A protein surface built largely from β-strands poses a double problem for a binder. Backbone amides and carbonyls need hydrogen-bond partners in the correct register, while the nonpolar side chains beside them need a complementary surface to shield them from water. Here that surface belongs to a RAMA domain-containing protein from Streptomycetaceae, and its partner is a 65-residue minibinder. All structures and effects on binding described here come from computation, not experiment.

Target sequence: MTVVIRVSLPNATVETKTVGDDIHIDIRVAEDGSDSATSTTPGGLAPMLERGDLVAGEELYWSRPRLGVKHLATVLPNGWLQFDGKAYRTPSGAAVAAAHTAADGWTAWRRSRDGVIIGSLRNQD

Starting binder: SPIYAMARREKDGSLRHLIFLPEGRVLDFSIRLDPDRSAAAQGAEKMRELQKKYGPEITIEIREV

Backbone model:
Amino acid sequence: MTVVIRVSLPNATVETKTVGDDIHIDIRVAEDGSDSATSTTPGGLAPMLERGDLVAGEELYWSRPRLGVKHLATVLPNGWLQFDGKAYRTPSGAAVAAAHTAADGWTAWRRSRDGVIIGSLRNQD
Amino acid sequence: SPIYAMARREKDGSLRHLIFLPEGRVLDFSIRLDPDRSAAAQGAEKMRELQKKYGPEITIEIREV
Repeated sequence: MTVVIRVSLPNATVETKTVGDDIHIDIRVAEDGSDSATSTTPGGLAPMLERGDLVAGEELYWSRPRLGVKHLATVLPNGWLQFDGKAYRTPSGAAVAAAHTAADGWTAWRRSRDGVIIGSLRNQD
Repeated sequence: SPIYAMARREKDGSLRHLIFLPEGRVLDFSIRLDPDRSAAAQGAEKMRELQKKYGPEITIEIREV
């Protein structure tokens, strides 16, 4: 079965097509200038993605038991980290957003599948 | 600011979409189609869900080819 999913945004269209197990994505951007490059600064997780130590779409968590809260974040393909509907270039940026104060994301965030602190993955640089 | 998108098939058969918007917002949603229901009707349901979560300017269309 072939399915086409088209998401329309004010400045772009994202179309996903599935053919069996294959997924194809086409992005068409209505350019007003500054967005013509379609690239971003690589995120702090990019080296871990390149090595396969993290996988795009993978969940990270930060448990804060004194507050009774568990924050969840998603690893993005460009090495950024998504938290609460926003993308942050570094794990610390996401941690600051989650905590509303200074925080070290490299010690805060853990990989959900095994609990490894993501800063320990960084040491393989 | 650039726009990135990815889609991944999840273990439950759904297709998870991540769309990175210029203002730093991320759309994160999954689509799981029931083959016994019209793709267009399911697209309309998903559109109402996405607009509630992300705003009325975002639309979605689903069709079978």

At the start, the binder's fourth strand pairs with target residues Thr2 to Ser8. Its other strands meet target Ile23, Ile25 and Ile27 and a patch around target Leu76 and Pro77. Every change is made in the binder, on the best design so far; target residues are identified as such.

## Design 1: I19F, I60Q

Ile19, in the second strand, packs against target Val7 and Val14, and Ile60, in the fourth, against target Ile5 and Val7. The variant is predicted to bind less strongly than the starting design. Both replacements keep those partners. Glutamine's amide probably suits such nonpolar neighbours poorly, although the bulkier phenylalanine could also be responsible.

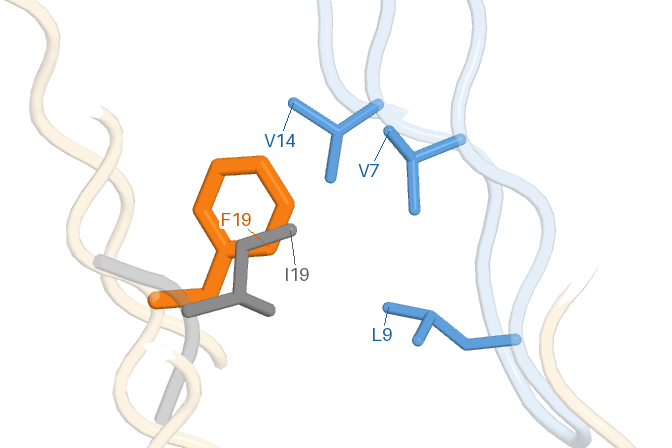
I19F beside target Val7, Leu9 and Val14, with the old side chain gray, the new one orange and target residues blue. These views use one predicted model apiece and draw its polar contacts as dashes; the text counts only contacts that most of the models share.

## Design 2: I3P, M6P, V26I, R63E

Ile3 grazes target Ala12 and Ile27, and Met6 rests on target Ala56 and Pro77. Val26 and Arg63 make backbone hydrogen bonds to target Gly85 and Val4, respectively. Predicted affinity is far lower, and no reliable complex emerges. M6P is one suspect, since proline lacks the amide hydrogen that strand pairing uses.

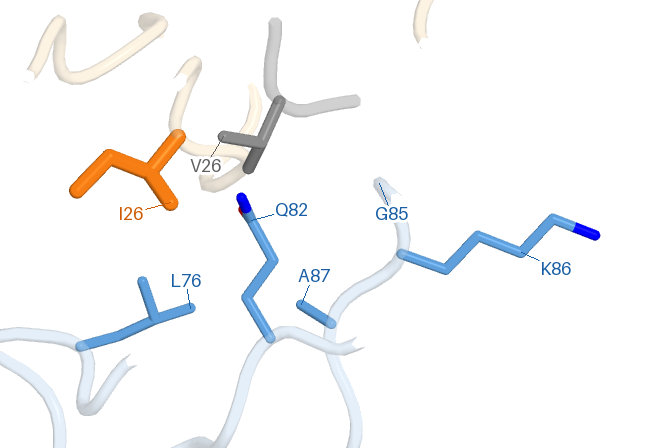
V26I near target Gln82, Gly85, Lys86 and Ala87.

## Design 3: M6I, E61F

Met6 contacts target Ala56 and Pro77, while Glu61 forms a salt bridge and a backbone hydrogen bond with target Arg6. The modelled complex is about as tight as before. Ile6 retains only target Pro77, and Phe61 only the backbone bond, suggesting that the salt bridge is dispensable.

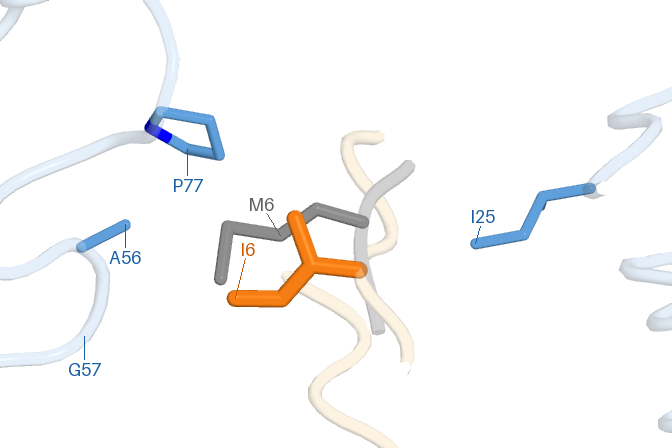
M6I near target Ala56, Gly57 and Pro77.

## Design 4: P22S, D28K

Pro22, in a loop, has no lasting target contact, and Asp28 only brushes target Thr74 and Gln82. Predicted binding strength shrinks sharply, leaving the pose uncertain. Such slight contacts do not explain this; a loosened turn or the charge reversal might.

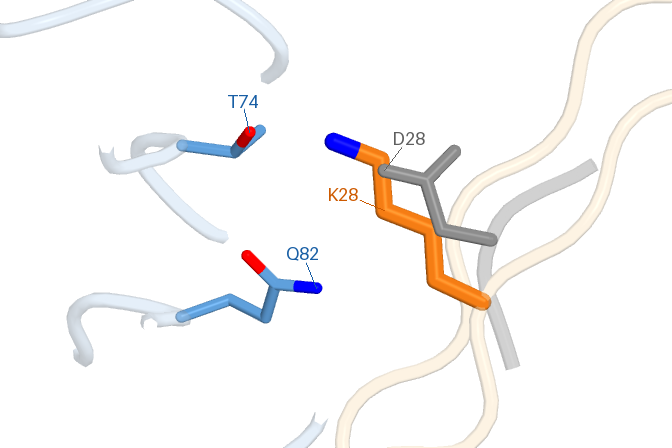
D28K, overlaid on the earlier pose, near target Thr74 and Gln82.

## Design 5: P2D, R16S

Pro2 lies against target Ser39 and Thr40, and Arg16 hydrogen-bonds to target Thr74 and the backbone of target Gly57. Think of the pair as neutral for predicted binding. Asp2 hydrogen-bonds to target Ser39, whereas Ser16 loses touch. New packing elsewhere, including Leu15 on target Thr18, may compensate.

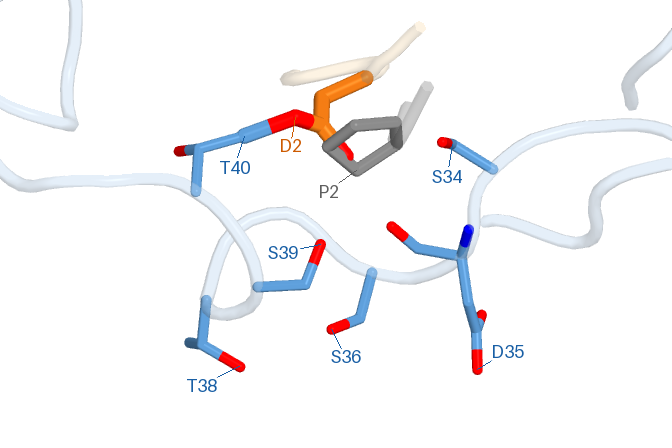
P2D near target Thr38, Ser39 and Thr40.

## Design 6: S14T, I31V, A39L, I60V

Ser14 and the helix residue Ala39 have no persistent target partners. Ile31 and Ile60 both cover target Ile5, and Ile60 also meets target Val7. In the model, these changes seem binding-neutral. Val31 holds its contact and Val60 recedes, while Leu39 reaches target Val3 and Phe29 meets target Val7, perhaps offsetting the loss.

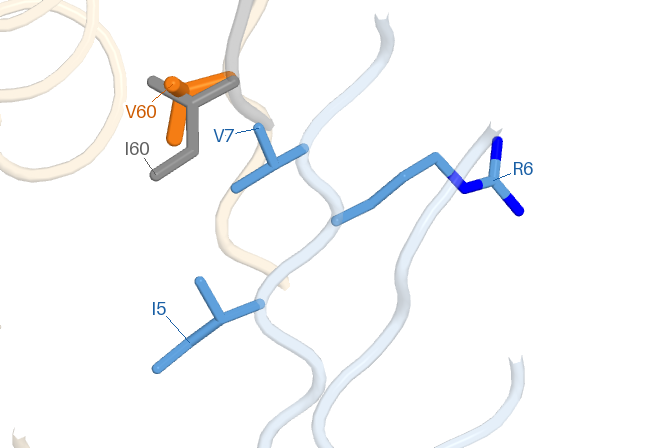
I60V beside target Ile5, Arg6 and Val7.

## Design 7: S1R, I3L, I62A

Ser1 is free of the target, Ile3 skims target Ala12 and Ile27, and Ile62 packs on target Ile5. This variant is expected to bind less strongly than the best design so far. Leu3 settles against target Ile27, but Ala62 scarcely reaches its neighbours. Uncovering target Ile5 is a plausible cost.

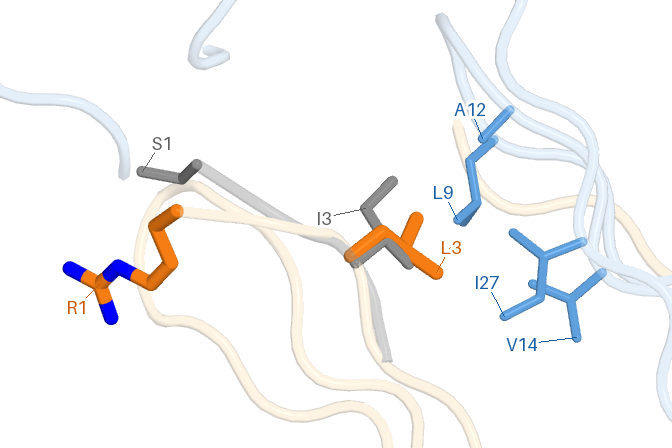
I3L and S1R, with the old binder overlaid on the new pose, and target Ala12, Val14 and Ile27.

## Design 8: I31V, A39L, M47L, I60V

Ile31 and Ile60 again start against target Ile5, while Ala39 and Met47, in the helix, make no regular contact. Computed affinity is essentially the same. Leu39 finds target Val3, Val60 touches only lightly and Leu47 stays clear. As in design 6, gains and losses in nonpolar packing may balance.

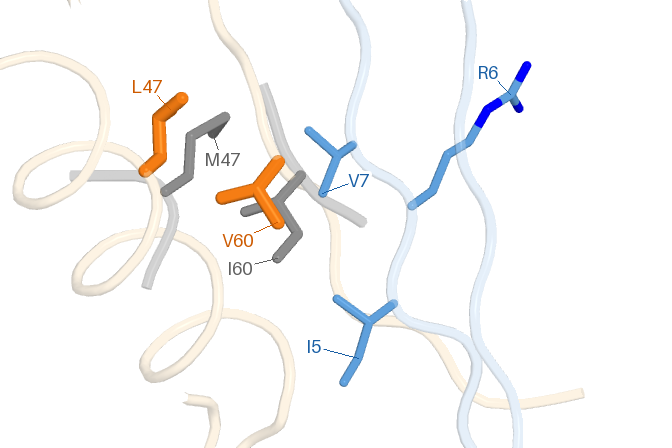
I60V and M47L, with target Ile5, Arg6 and Val7.

## Design 9: I31V, L33V, E61Q

Ile31 packs on target Ile5, the loop residue Leu33 on target Val3, and Glu61 pairs with target Arg6. The complex is predicted to hold about as tightly as the best design so far. Both valines keep their partners, and Gln61 keeps the backbone bond without the salt bridge. Somewhat smaller nonpolar groups apparently suffice at 31 and 33.

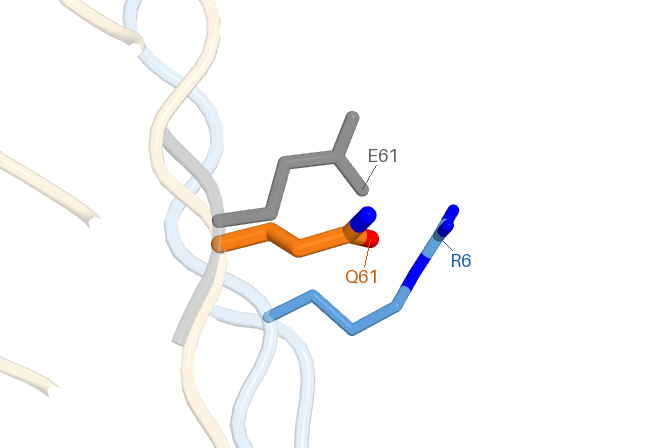
E61Q beside target Arg6.

## Design 10: L21M, E61L, V65I

Leu21 touches target Leu9, Glu61 pairs with target Arg6, and the terminal Val65 packs and hydrogen-bonds with target Thr2. Predicted binding strength persists. Met21 keeps its partner and Ile65 adds target Val4. Leu61 is another uncharged replacement that preserves the backbone bond, which likely matters more than the charge.

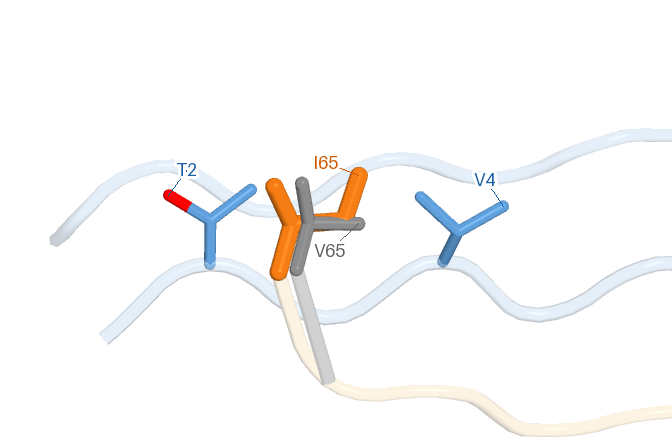
V65I beside target Thr2 and Val4.

## Design 11: I3P, L27Y

Ile3, in the opening loop, only grazes target Ala12 and Ile27, as does Leu27, in the third strand, target Leu9. Together the changes are a predicted upgrade to binding, and both are carried forward. Pro3 now packs on target Ile27 and Val29, and Tyr27 on target Leu9. The two rings probably turn glancing contacts into fuller nonpolar burial, though their shares cannot be separated. I3P alone is thus unlikely to explain design 2.

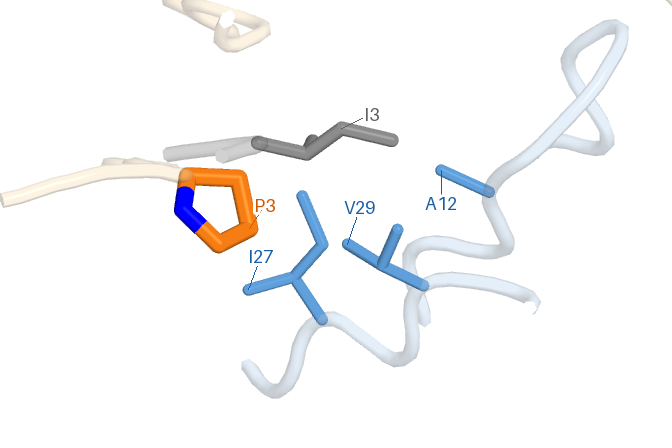
I3P near target Ala12, Ile27 and Val29.

## Design 12: Y4H, E23K, F29Y, E61Y

In the best design so far, Tyr4 lies on target Pro77 and Asn78, and Phe29 on target Val7. Glu23 brushes target Asn11, and Glu61 bonds to the backbone of target Arg6. The changes seem to hurt predicted binding severely, and no dependable pose remains. Added polarity at 4 or 29 could disturb packing, but the charge reversal is also a candidate.

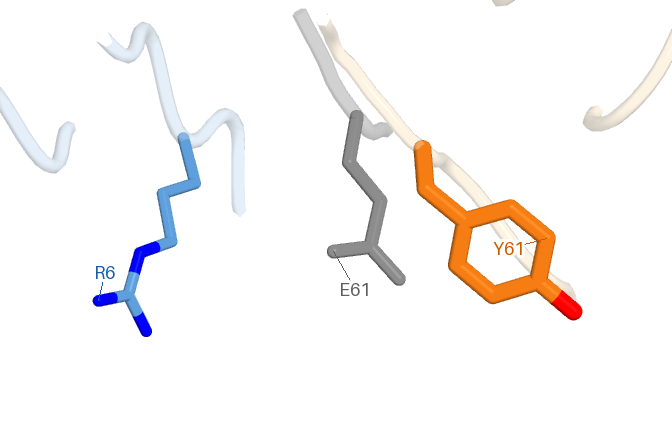
E61Y, overlaid on the earlier pose, beside target Arg6.

## Design 13: R16Y, E23D, V65A

Arg16 hydrogen-bonds to the backbone of target Gly57, Glu23 brushes target Asn11, and Val65 covers target Thr2 and Val4. The variant is predicted to bind more strongly, and all three changes are kept. Tyr16 hydrogen-bonds to target Thr74, Asp23 grazes target Thr38, and Ala65 preserves the backbone bond to target Thr2. Binder Arg8 takes over the bond to target Gly57 and gains a salt bridge with target Glu59. This reorganized polar network may underlie the gain.

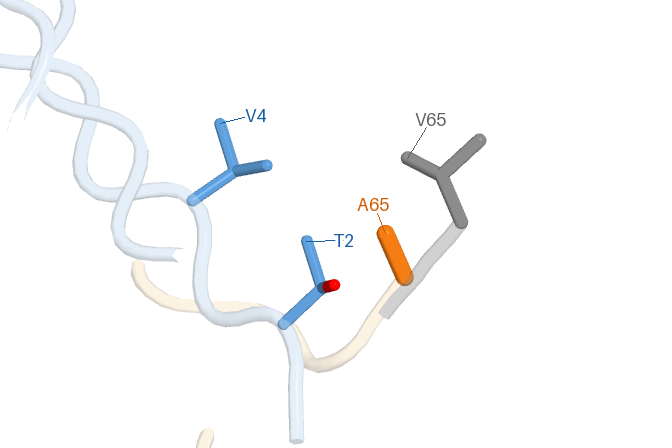
V65A beside target Thr2 and Val4.

## Design 14: D23V, F29M, I31V, T59V

Asp23 lightly touches target Thr38, Phe29 and Ile31 pack on target Val7 and Ile5, and Thr59 bonds to the backbone of target Ser8. Computed affinity is far lower, with no trustworthy pose. I31V was tolerated earlier, so suspicion falls more on the lost aromatic ring or on placing valine at the two polar positions.

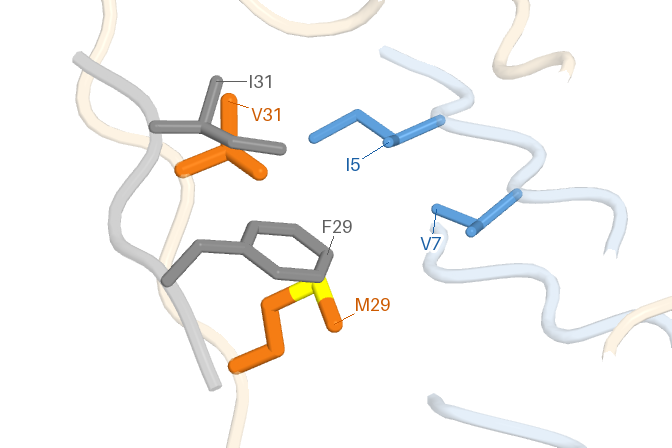
F29M and I31V, overlaid on the earlier pose, near target Ile5 and Val7.

## Design 15: Y4W, L18M, F20M, L33K

Tyr4 packs on target Ala56, Gly57 and Pro77 and hydrogen-bonds to the backbone of the first. Leu18 covers target Thr74, Leu76 and Gln82, Phe20 covers target Pro77 and Asn78, and Leu33 meets target Val3. The modelled complex is less tight than the best design so far. Both methionines keep their partners, but Trp4 loses the hydrogen bond and Lys33 leaves target Val3 for target Met1. Either loss could contribute, as could the vanished salt bridge from Arg8 to target Glu59.

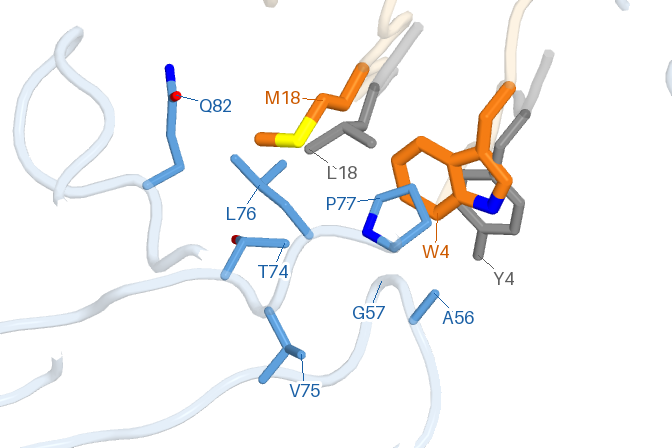
Y4W and L18M near target Ala56, Gly57, Thr74, Leu76, Pro77 and Gln82.

## Design 16: A39L, E57T, I60L

Ala39 has no stable target contact, the loop residue Glu57 rests on target Pro10, and Ile60 on target Ile5 and Val7. Predicted binding strength shrinks. The replaced positions keep the same partners, so their contacts offer no explanation. Elsewhere, Tyr4 and Met6 leave target Gly57 and Arg8 loses its salt bridge, possibly reflecting a shift in the pose.

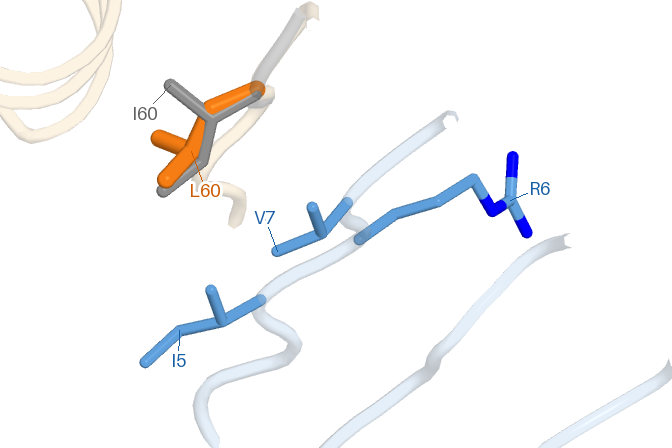
I60L, with the old binder overlaid on the new pose, beside target Ile5, Arg6 and Val7.

## Design 17: A39L, M47R, K52A, I60L

Ala39, Met47 and Lys52 are helix residues without sustained target contacts, while Ile60 packs on target Ile5 and Val7. Think of this set as a predicted upgrade; all four changes are carried forward. Leu60 keeps both partners, Leu39 just reaches target Val3, and Arg47 and Ala52 stay out of contact. The contacts hardly explain the gain. Since design 16 shares both leucines, the difference points to retaining Glu57 or to an indirect effect of the helix changes at 47 and 52.

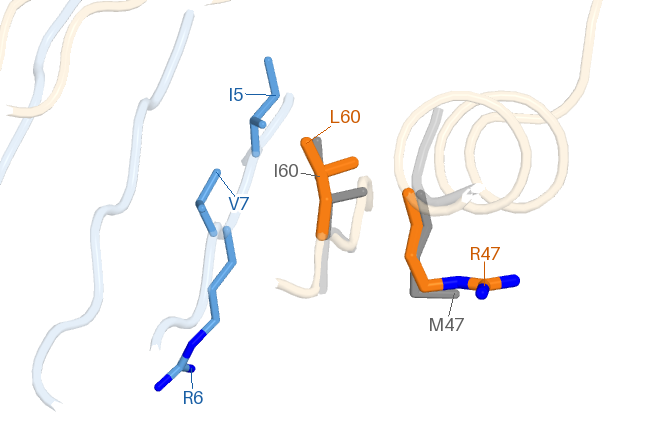
I60L and M47R, with target Ile5, Arg6 and Val7.

## Design 18: F20Q, L60I

Phe20 spans target Leu76, Pro77 and Asn78, and Leu60 packs on target Ile5 and Val7. The pair seems to hurt predicted binding. Ile60 keeps both contacts, whereas Gln20 retains only target Pro77. Replacing a broad nonpolar ring with an amide is the likelier cause, though the reversion at 60 may contribute.

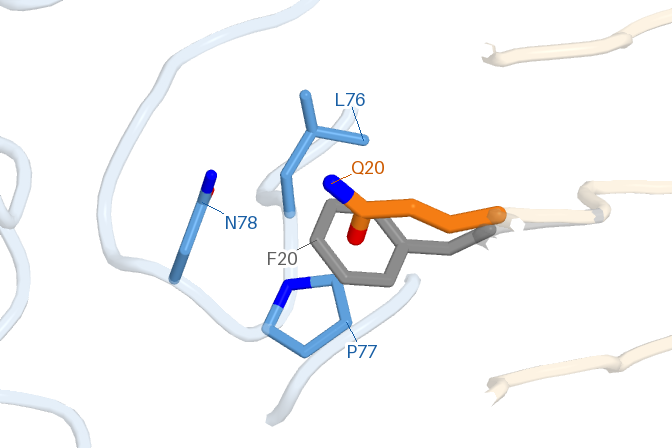
F20Q near target Leu76, Pro77 and Asn78.

## Design 19: Y4F, G24K, F29W, L33K

Tyr4 hydrogen-bonds to the backbone of target Ala56 and packs around target Pro77. Gly24 and Phe29 lightly touch target Thr40 and Val7, and Leu33 packs on target Val3. The variant is predicted to bind far less strongly and has no well-defined pose. Phenylalanine cannot make tyrosine's side-chain hydrogen bond, and the larger residues at 24 and 29 may strain the fold, but no cause is isolated.

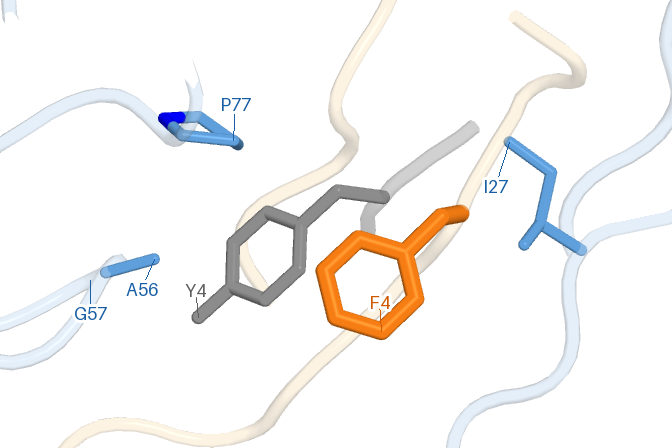
Y4F, overlaid on the earlier pose, near target Ala56, Gly57 and Pro77.

## What the predictions favor

Design 17 is the best overall, with a confidently modelled interface and much stronger predicted binding than the start. It carries I3P, R16Y, E23D, L27Y, A39L, M47R, K52A, I60L and V65A.

Final binder: SPPYAMARREKDGSLYHLIFLPDGRVYDFSIRLDPDRSLAAQGAEKRRELQAKYGPEITLEIREA

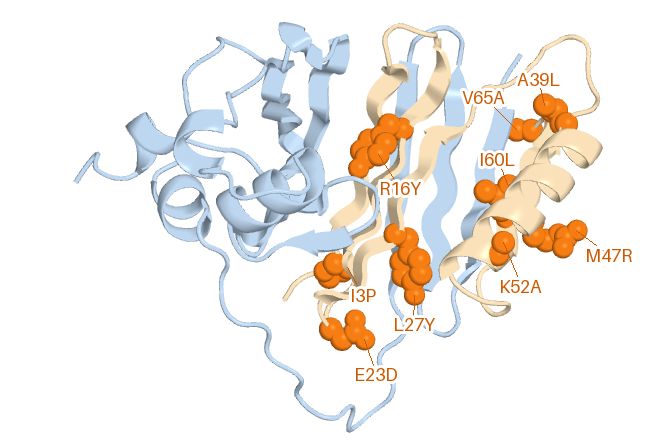
The final complex, with the target pale blue, the binder pale orange and side chains that differ from the start as orange spheres.

The predictions favor an intact strand pairing, from binder positions 59, 61, 63 and 65 to target Ser8, Arg6, Val4 and Thr2. Along it, the side chains at 61 and 65 have latitude, and a salt bridge to target Arg6 appears unnecessary.

Beside that pairing, they favor nonpolar cover for target Val3, Ile5, Val7 and Leu9, supplied by aliphatic residues at binder positions 19, 21, 31, 33, 58, 60 and 62 and by Tyr27. Binder Pro3 extends the cover to target Ile27 and Val29. Around target Leu76 and Pro77, the preferred binder residues are Leu18 and aromatic Phe20, with Tyr4 and Tyr16 offering hydrogen bonds to target Ala56 and Thr74.

The changes to avoid, provisionally because each came with others, are polar or charged residues at binder positions 20, 33 and 60, truncation of Ile62, loss of Tyr4 and proline within a strand. Every design that replaces Phe29, or puts lysine at 23, 24 or 28, loses its reliable pose, so the predictions favor caution even where direct contact with the target is slight.